Engineer: A phenylalanine on one of the target's helices faces the binder, close to a patch of other hydrophobic side chains. The target is an HTH gntR-type domain-containing protein from Vibrio nigripulchritudo.

Its sequence is: MNQKATTNISEQLFIKETVEHAIKKQRLKPGQLLLEPPLAKIFNTDRASIKRVLELLQQQGLVVKHEGRGYLVSWPECDKINPIRIALSEDMFLRDDPVFVFNE

The starting minibinder, 92 residues long, is: GEDEDEDEDVSEDDILDEMPELEKLIEIVMKYKNGGDDDEDLKKVTKKLLKEFRKFIKKVRKYKRKKPISKKLLDIIHKVMSAALVLLIQSQ

A model of the two together, with the target as the first chain:
Amino acid sequence: MNQKATTNISEQLFIKETVEHAIKKQRLKPGQLLLEPPLAKIFNTDRASIKRVLELLQQQGLVVKHEGRGYLVSWPECDKINPIRIALSEDMFLRDDPVFVFNE
Amino acid sequence: GEDEDEDEDVSEDDILDEMPELEKLIEIVMKYKNGGDDDEDLKKVTKKLLKEFRKFIKKVRKYKRKKPISKKLLDIIHKVMSAALVLLIQSQ
């Protein structure tokens, strides 16, 4: 039987989970523009698959459609982040991701 | 209990044995973060990162067709891939 359609769906979900993880871990910050052509190039896949992924992320509230050709990261917890948490420490929260100390 | 957990490194080694391609991607991501002082070195590492990122996606896809990915392995895959993805987006 033809398995290509099932494989493409599994690929799209994997891409979505990768982007979702980056957003939820604040590696992709609110206001970051996500464009279909660069993402398709990075993941070595077609633009339709990336568009589907971005639509799924939008349904989850993680991105919003931007005028023109893309989506803006709009993580709901970032919208509710207390402003006092602020400019002082963003770099510190993102620099020491546990995956990078994995080898210690 | 203040007895220390002396066995924590064992599970990480088991994961790397399960998918050794993770180690290559982690190495390149770390090289990118610790990158050289000039733009040519960064360009070379960025090209290598993209190449290895694409290879890794193919290997995960092939792996999933053979058997399910454990939750622990999948979590680490997501962490490494999302870190690589951010670096690649910022380099575009």
């Amino acid at each position: 039987m033809n398995q290509k359609a099932t494989t493409n769906i599994s690929e799209q979900l994997f891409i979505k989970e990768t982007v979702e993880h980056a957003i939820k871990k604040q590696r992709l910050k609110p206001g970051q523009l996500l464009l279909e052509p660069p993402l398709a190039k990075i993941f070595n896949t077609d633009r339709a698959s990336i568009k589907r992924v971005l639509e799924l992320l939008q349904q989850q509230g993680l991105v919003v459609k931007h005028e023109g050709r893309g989506y803006l990261v709009s993580w709901p917890e970032c919208d509710k982040i207390n402003p006092i948490r602020i400019a002082l420490s963003e770099d510190m929260f993102l620099r020491d991701d546990p995956v990078f100390v994995f080898n210690e | 209990g203040e007895d220390e957990d002396e066995d924590e490194d064992v599970s990480e080694d088991d994961i790397l044995d399960e998918m050794p391609e993770l180690e290559k991607l982690i190495e390149i991501v770390m090289k990118y973060k610790n990158g050289g002082d000039d733009d040519e070195d960064l360009k070379k590492v960025t090209k290598k990162l993209l190449k290895e990122f694409r290879k890794f996606i193919k290997k995960v896809r092939k792996y999933k067709r053979k058997k399910p990915i454990s939750k622990k392995l999948l979590d680490i895959i997501h962490k490494v891939m999302s870190a690589a993805l951010v670096l690649l987006i910022q380099s575009q």

How do they meet?

Analyst: The structures are modeled, so every effect on binding is a prediction rather than a measurement. That phenylalanine is the target's Phe14. The binder's second and third helices cover it, along with target Val19, Leu28, Leu39, Ile42 and Phe43.

Engineer: What comes of Leu50Val, Phe53Ile and Arg61Gln, all in the binder's second helix?

Analyst: Predicted binding is far weaker, so the starting design stays. The smaller side chains at 50 and 53 only graze target Ile42, and 53 loses target Phe43. Position 61 trades a salt bridge with target Glu11 for a hydrogen bond to Ser10. Any of these losses could contribute.

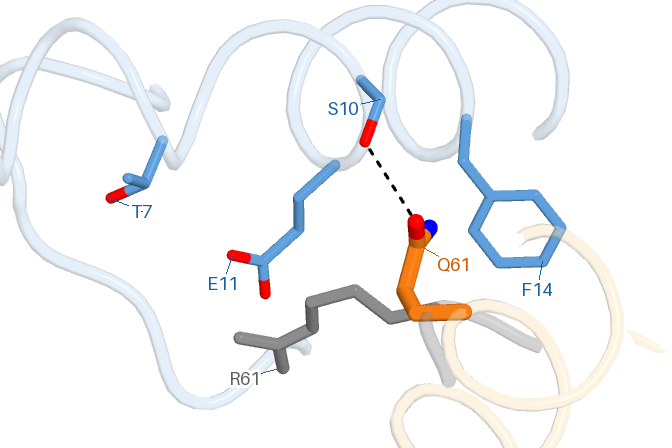
Arg61Gln is shown with the old side chain gray, the new one orange, and target residues including Ser10 and Glu11 blue. The close-ups each come from a single predicted structure, whose polar contacts are dashed; the text goes by what most predictions agree on, which may be fewer bonds.

Engineer: How about Pro20Ala, Met30Gln and Ile57Lys?

Analyst: This trial ranks higher and becomes the best design so far. In the second helix, Lys57 keeps isoleucine's contact with target Phe43, hydrogen-bonds to that residue's backbone, lies against target Phe14 and forms a salt bridge with Glu11. Lysine's long stem and charged tip plausibly suit this mixed surface. The two first-helix mutations make no lasting contact but cannot be ruled out.

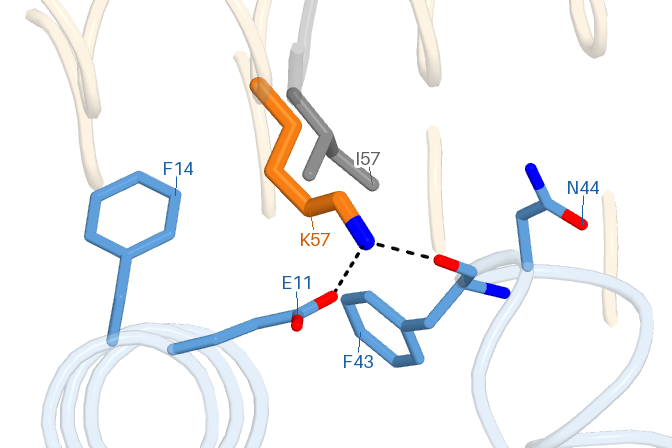
Ile57Lys appears with target Glu11, Phe14, Phe43 and Asn44.

Engineer: And Phe53Leu, Leu85Glu and Val86Leu?

Analyst: They are computed to be strongly unfavorable. Leu53 loses target Phe43, while third-helix Glu85 loses target Val19 and puts a charge against Ile42 and Phe43, which is probably costly. Leu86 keeps valine's partners. The binder shifts, and its Lys57 loses the salt bridge.

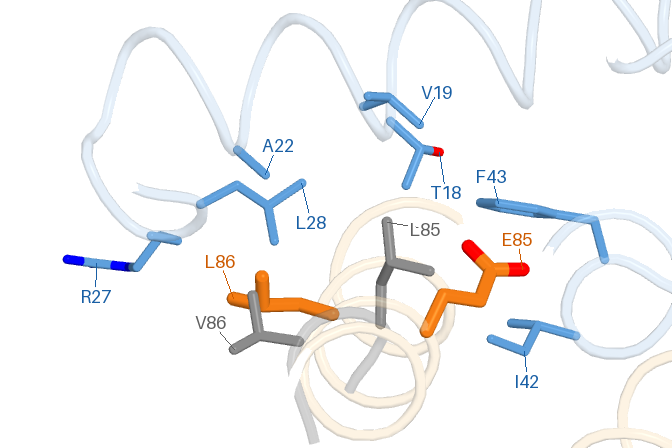
Leu85Glu and Val86Leu appear with target Val19, Arg27, Leu28, Ile42 and Phe43.

Engineer: What do Arg54Gln and Val86Gly do?

Analyst: They are predicted to strengthen binding and are carried forward. Second-helix Gln54 keeps the hydrogen bond to target Lys41's backbone and adds one to Ile42's. Third-helix Gly86 largely gives up target Arg27 and Leu28. The added bond may explain the gain, though neither mutation is tested alone.

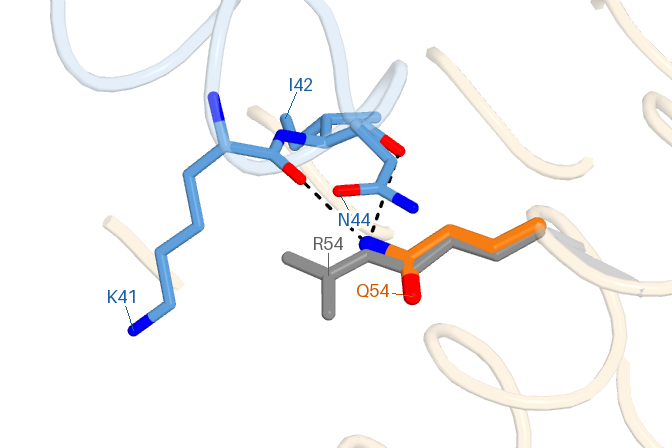
Arg54Gln appears beside target Lys41, Ile42 and Asn44, with the old binder superimposed on the new pose.

Engineer: What about Ala83Gln and Ile89Met in the third helix?

Analyst: Predicted binding is about the same, and neither is kept. Gln83 rests more fully against target Arg27, and Met89 adds target Ile42 to Leu28 and Leu39. The extra contact brings no evident benefit.

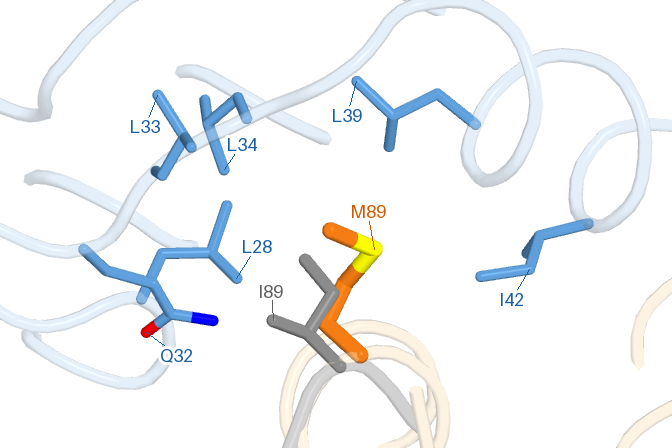
Ile89Met is drawn with target Leu28, Leu39 and Ile42.

Engineer: How do Glu23Pro, Lys64Gly and Leu85Phe fare?

Analyst: The trial ranks lower. Phe85 reaches beyond leucine's partners to target Ala22, Leu28 and Leu39, but the binder moves and its Ile89 loses target Leu28. The ring may be too bulky. Pro23 and Gly64 make no lasting contact, but could destabilize their binder helices.

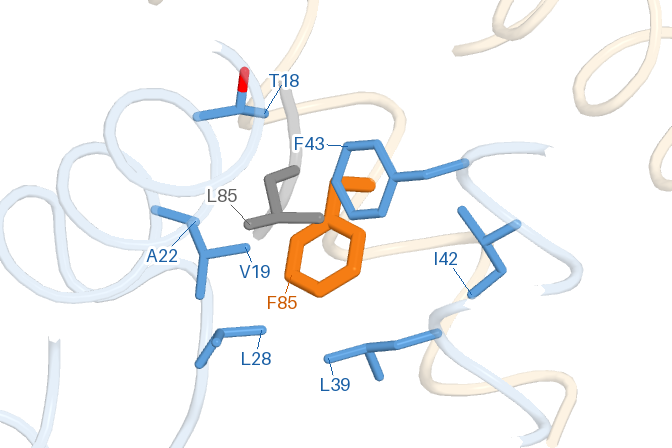
Leu85Phe sits among target Val19, Ala22, Leu28, Leu39, Ile42 and Phe43.

Engineer: And Glu23Ala, Phe53Met and Leu85Ala?

Analyst: These are predicted to weaken binding greatly. Met53 retains target Ile42 and Phe43, and Ala23 just brushes target Phe93. Ala85 loses target Val19 and Ile42, and the binder repositions. An underfilled hydrophobic patch is a plausible cause.

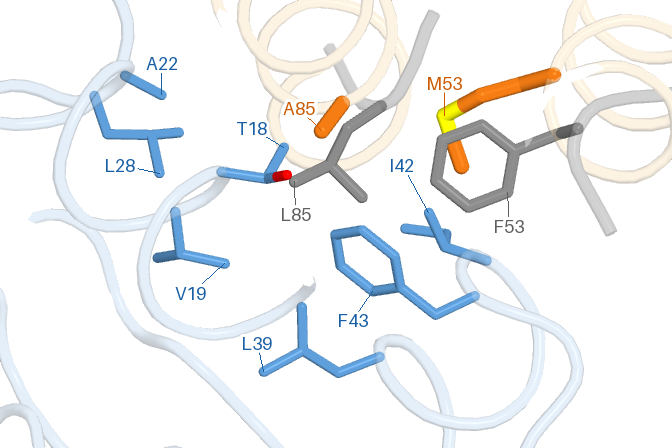
Leu85Ala and Phe53Met appear with target Val19, Ile42 and Phe43.

Engineer: What happens with His78Tyr and Ser82Ala in the third helix?

Analyst: Predicted binding is stronger, making this the best design so far. Tyr78 loses histidine's hydrogen bond to target Glu17, but stays against Glu17 and His21 and reaches Phe14. Ala82 keeps target His21 and Ala22. Binder Arg61 also gains contacts with target Thr7, Glu11 and Phe14, while binder Lys57 and Ile77 lose some packing. The larger ring and less polar alanine may both suit this surface.

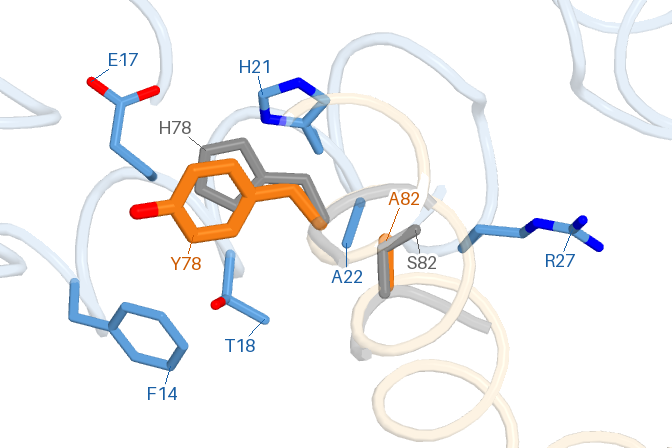
His78Tyr and Ser82Ala are drawn with target Phe14, Glu17, His21 and Ala22.

Engineer: What about Lys24Arg, Arg61Met and Gln90Asp?

Analyst: They rank about level and are not kept. Met61 loses the hydrogen bond to target Thr7's backbone but lies along Ser10, Glu11 and Phe14, perhaps compensating. Binder positions 24 and 90 have no persistent target contact.

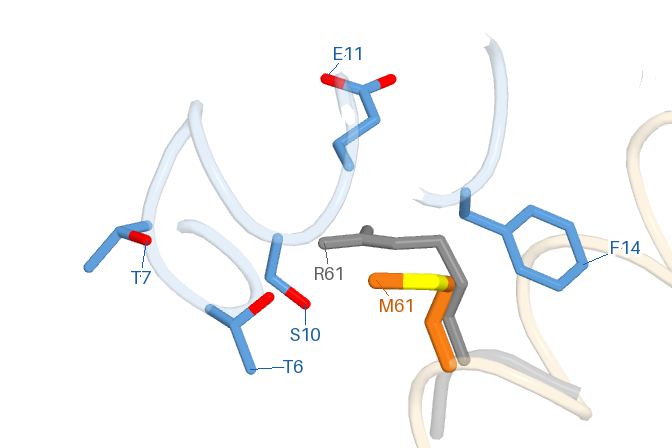
Arg61Met appears with target Thr7, Ser10, Glu11 and Phe14.

Engineer: And Leu50Met with Gln90Asp?

Analyst: The pair is computed to be roughly neutral and is dropped. Met50 keeps target Ile42 and adds Lys41, so methionine seems an adequate substitute. Asp90 stays off the interface.

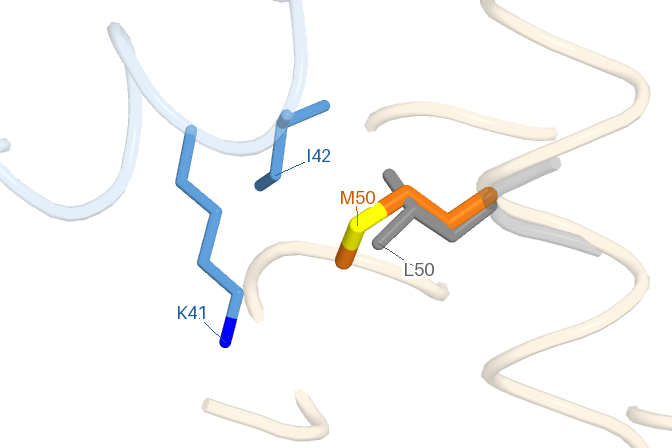
Leu50Met is shown beside target Lys41 and Ile42.

Engineer: How do Asp17Lys, Leu50Met and Lys79Asp do?

Analyst: Predicted binding hardly changes, so nothing carries forward. Third-helix Asp79 removes a like-charge pairing with target Lys25 but only skims that residue and His21. Met50 behaves as before, and binder position 17 makes no lasting contact.

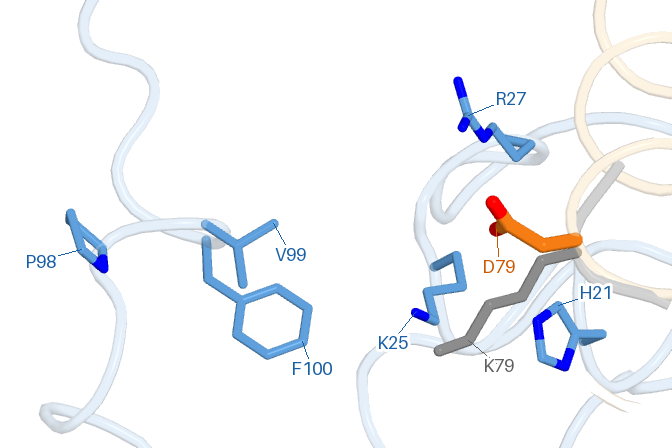
Lys79Asp appears with target His21, Lys25 and Arg27.

Engineer: What of Arg61Met with Ile89Val?

Analyst: The trial ranks about the same and is set aside. Met61 again exchanges its hydrogen bond for contact with target Ser10. Val89 keeps target Leu28 and swaps Leu39 for Gln32, suggesting some latitude in size.

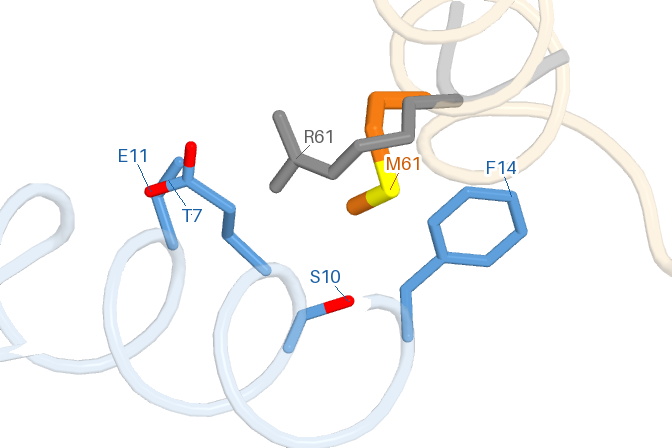
Arg61Met is drawn beside target Thr7, Ser10, Glu11 and Phe14.

Engineer: And Glu23Gly with Lys79Asp?

Analyst: Predicted binding is essentially unchanged, and neither stays. Gly23 is off the interface, while Asp79 now forms a salt bridge with target Lys25. Binder Asp75 loses its hydrogen bond to target His21. Both Asp79 trials suggest that charge matters little here, perhaps because water screens it.

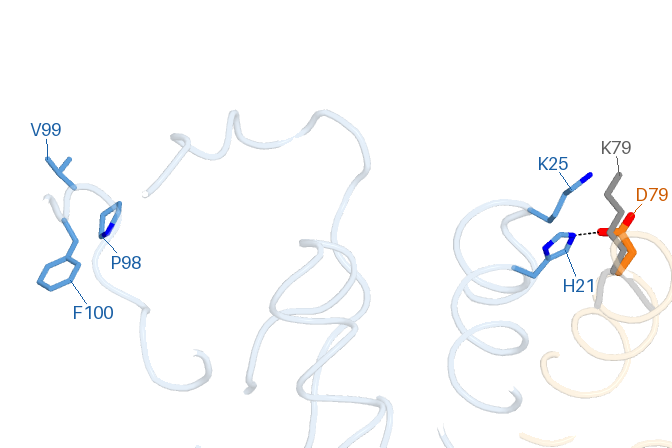
Lys79Asp is shown with target His21 and Lys25.

Engineer: What do Lys57Ala, Ala83Met and Leu85Gln give?

Analyst: They rank far lower. Ala57 loses the salt bridge to target Glu11 and the hydrogen bond to Phe43's backbone. Polar Gln85 loses target Ile42, Met83 retains target Arg27, and the binder settles differently. Positions 57 and 85 are both plausible causes.

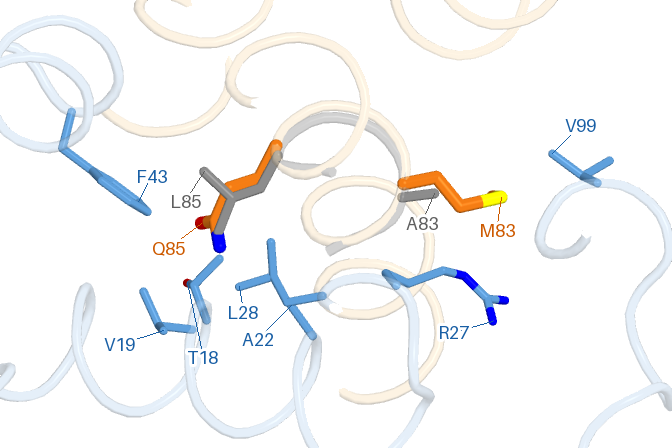
Leu85Gln and Ala83Met appear with target Val19, Arg27 and Phe43.

Engineer: How about Glu12Val and Lys24Arg?

Analyst: They are computed to make little difference and are left out. Neither first-helix position holds a target contact before or after.

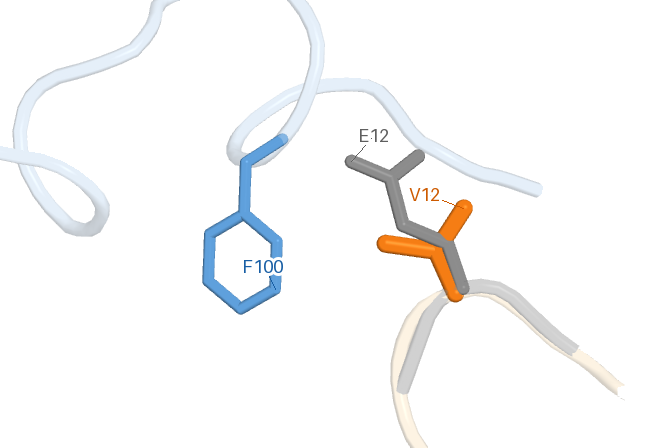
Glu12Val appears with target Phe100, with the old binder superimposed on the new pose.

Engineer: And Arg65Lys with Met81Lys?

Analyst: Predicted binding is weaker. Third-helix Met81 lies against target Phe14 and Thr18, whereas lysine only grazes Thr18. Binder Lys57 also loses target Phe14. Position 65 has no lasting contact, so replacing a hydrophobic side chain with a charged one at 81 is the likelier cause.

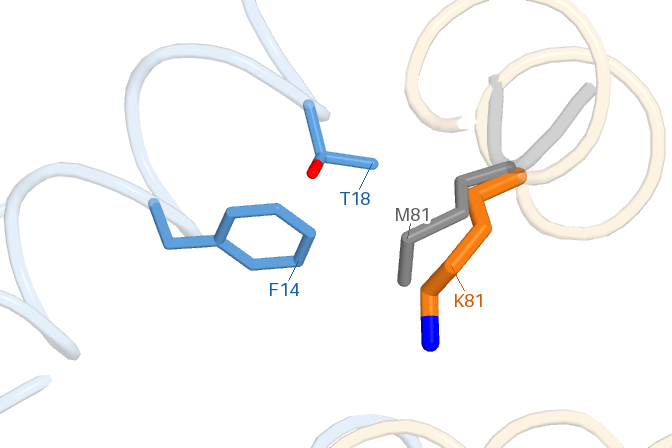
Met81Lys is drawn with target Phe14 and Thr18.

Engineer: Which design comes out best overall?

Analyst: The one carrying Pro20Ala, Met30Gln, Arg54Gln, Ile57Lys, His78Tyr, Ser82Ala and Val86Gly. It ranks far higher than the start, and its interface is predicted with confidence.

Its sequence is: GEDEDEDEDVSEDDILDEMAELEKLIEIVQKYKNGGDDDEDLKKVTKKLLKEFQKFKKKVRKYKRKKPISKKLLDIIYKVMAAALGLLIQSQ

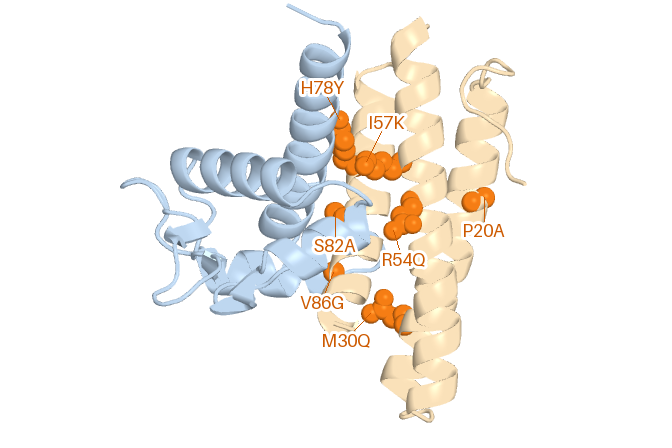
The final complex shows the target in pale blue and the binder in pale orange, with side chains that differ from the start as orange spheres.

Engineer: What does this target want from a binder?

Analyst: The predictions favor a hydrophobic center: binder Leu85 against target Val19, Ile42 and Phe43, binder Phe53 against the latter two, and binder Met81 and Tyr78 against target Phe14. Around it, they favor glutamine at 54 bonding to the target's backbone, lysine at 57 pairing with target Glu11, and small residues at 82 and 86. Because mutations come in groups, these individual preferences are inferences.

Binder positions 50 and 61 appear to tolerate methionine, 89 methionine or valine, and 79 either charge. The predictions argue against shrinking Phe53, cutting Lys57 back to alanine or putting lysine at 81. Above all, they favor keeping Leu85, since every trial with a charged, polar, tiny or aromatic replacement ranks lower.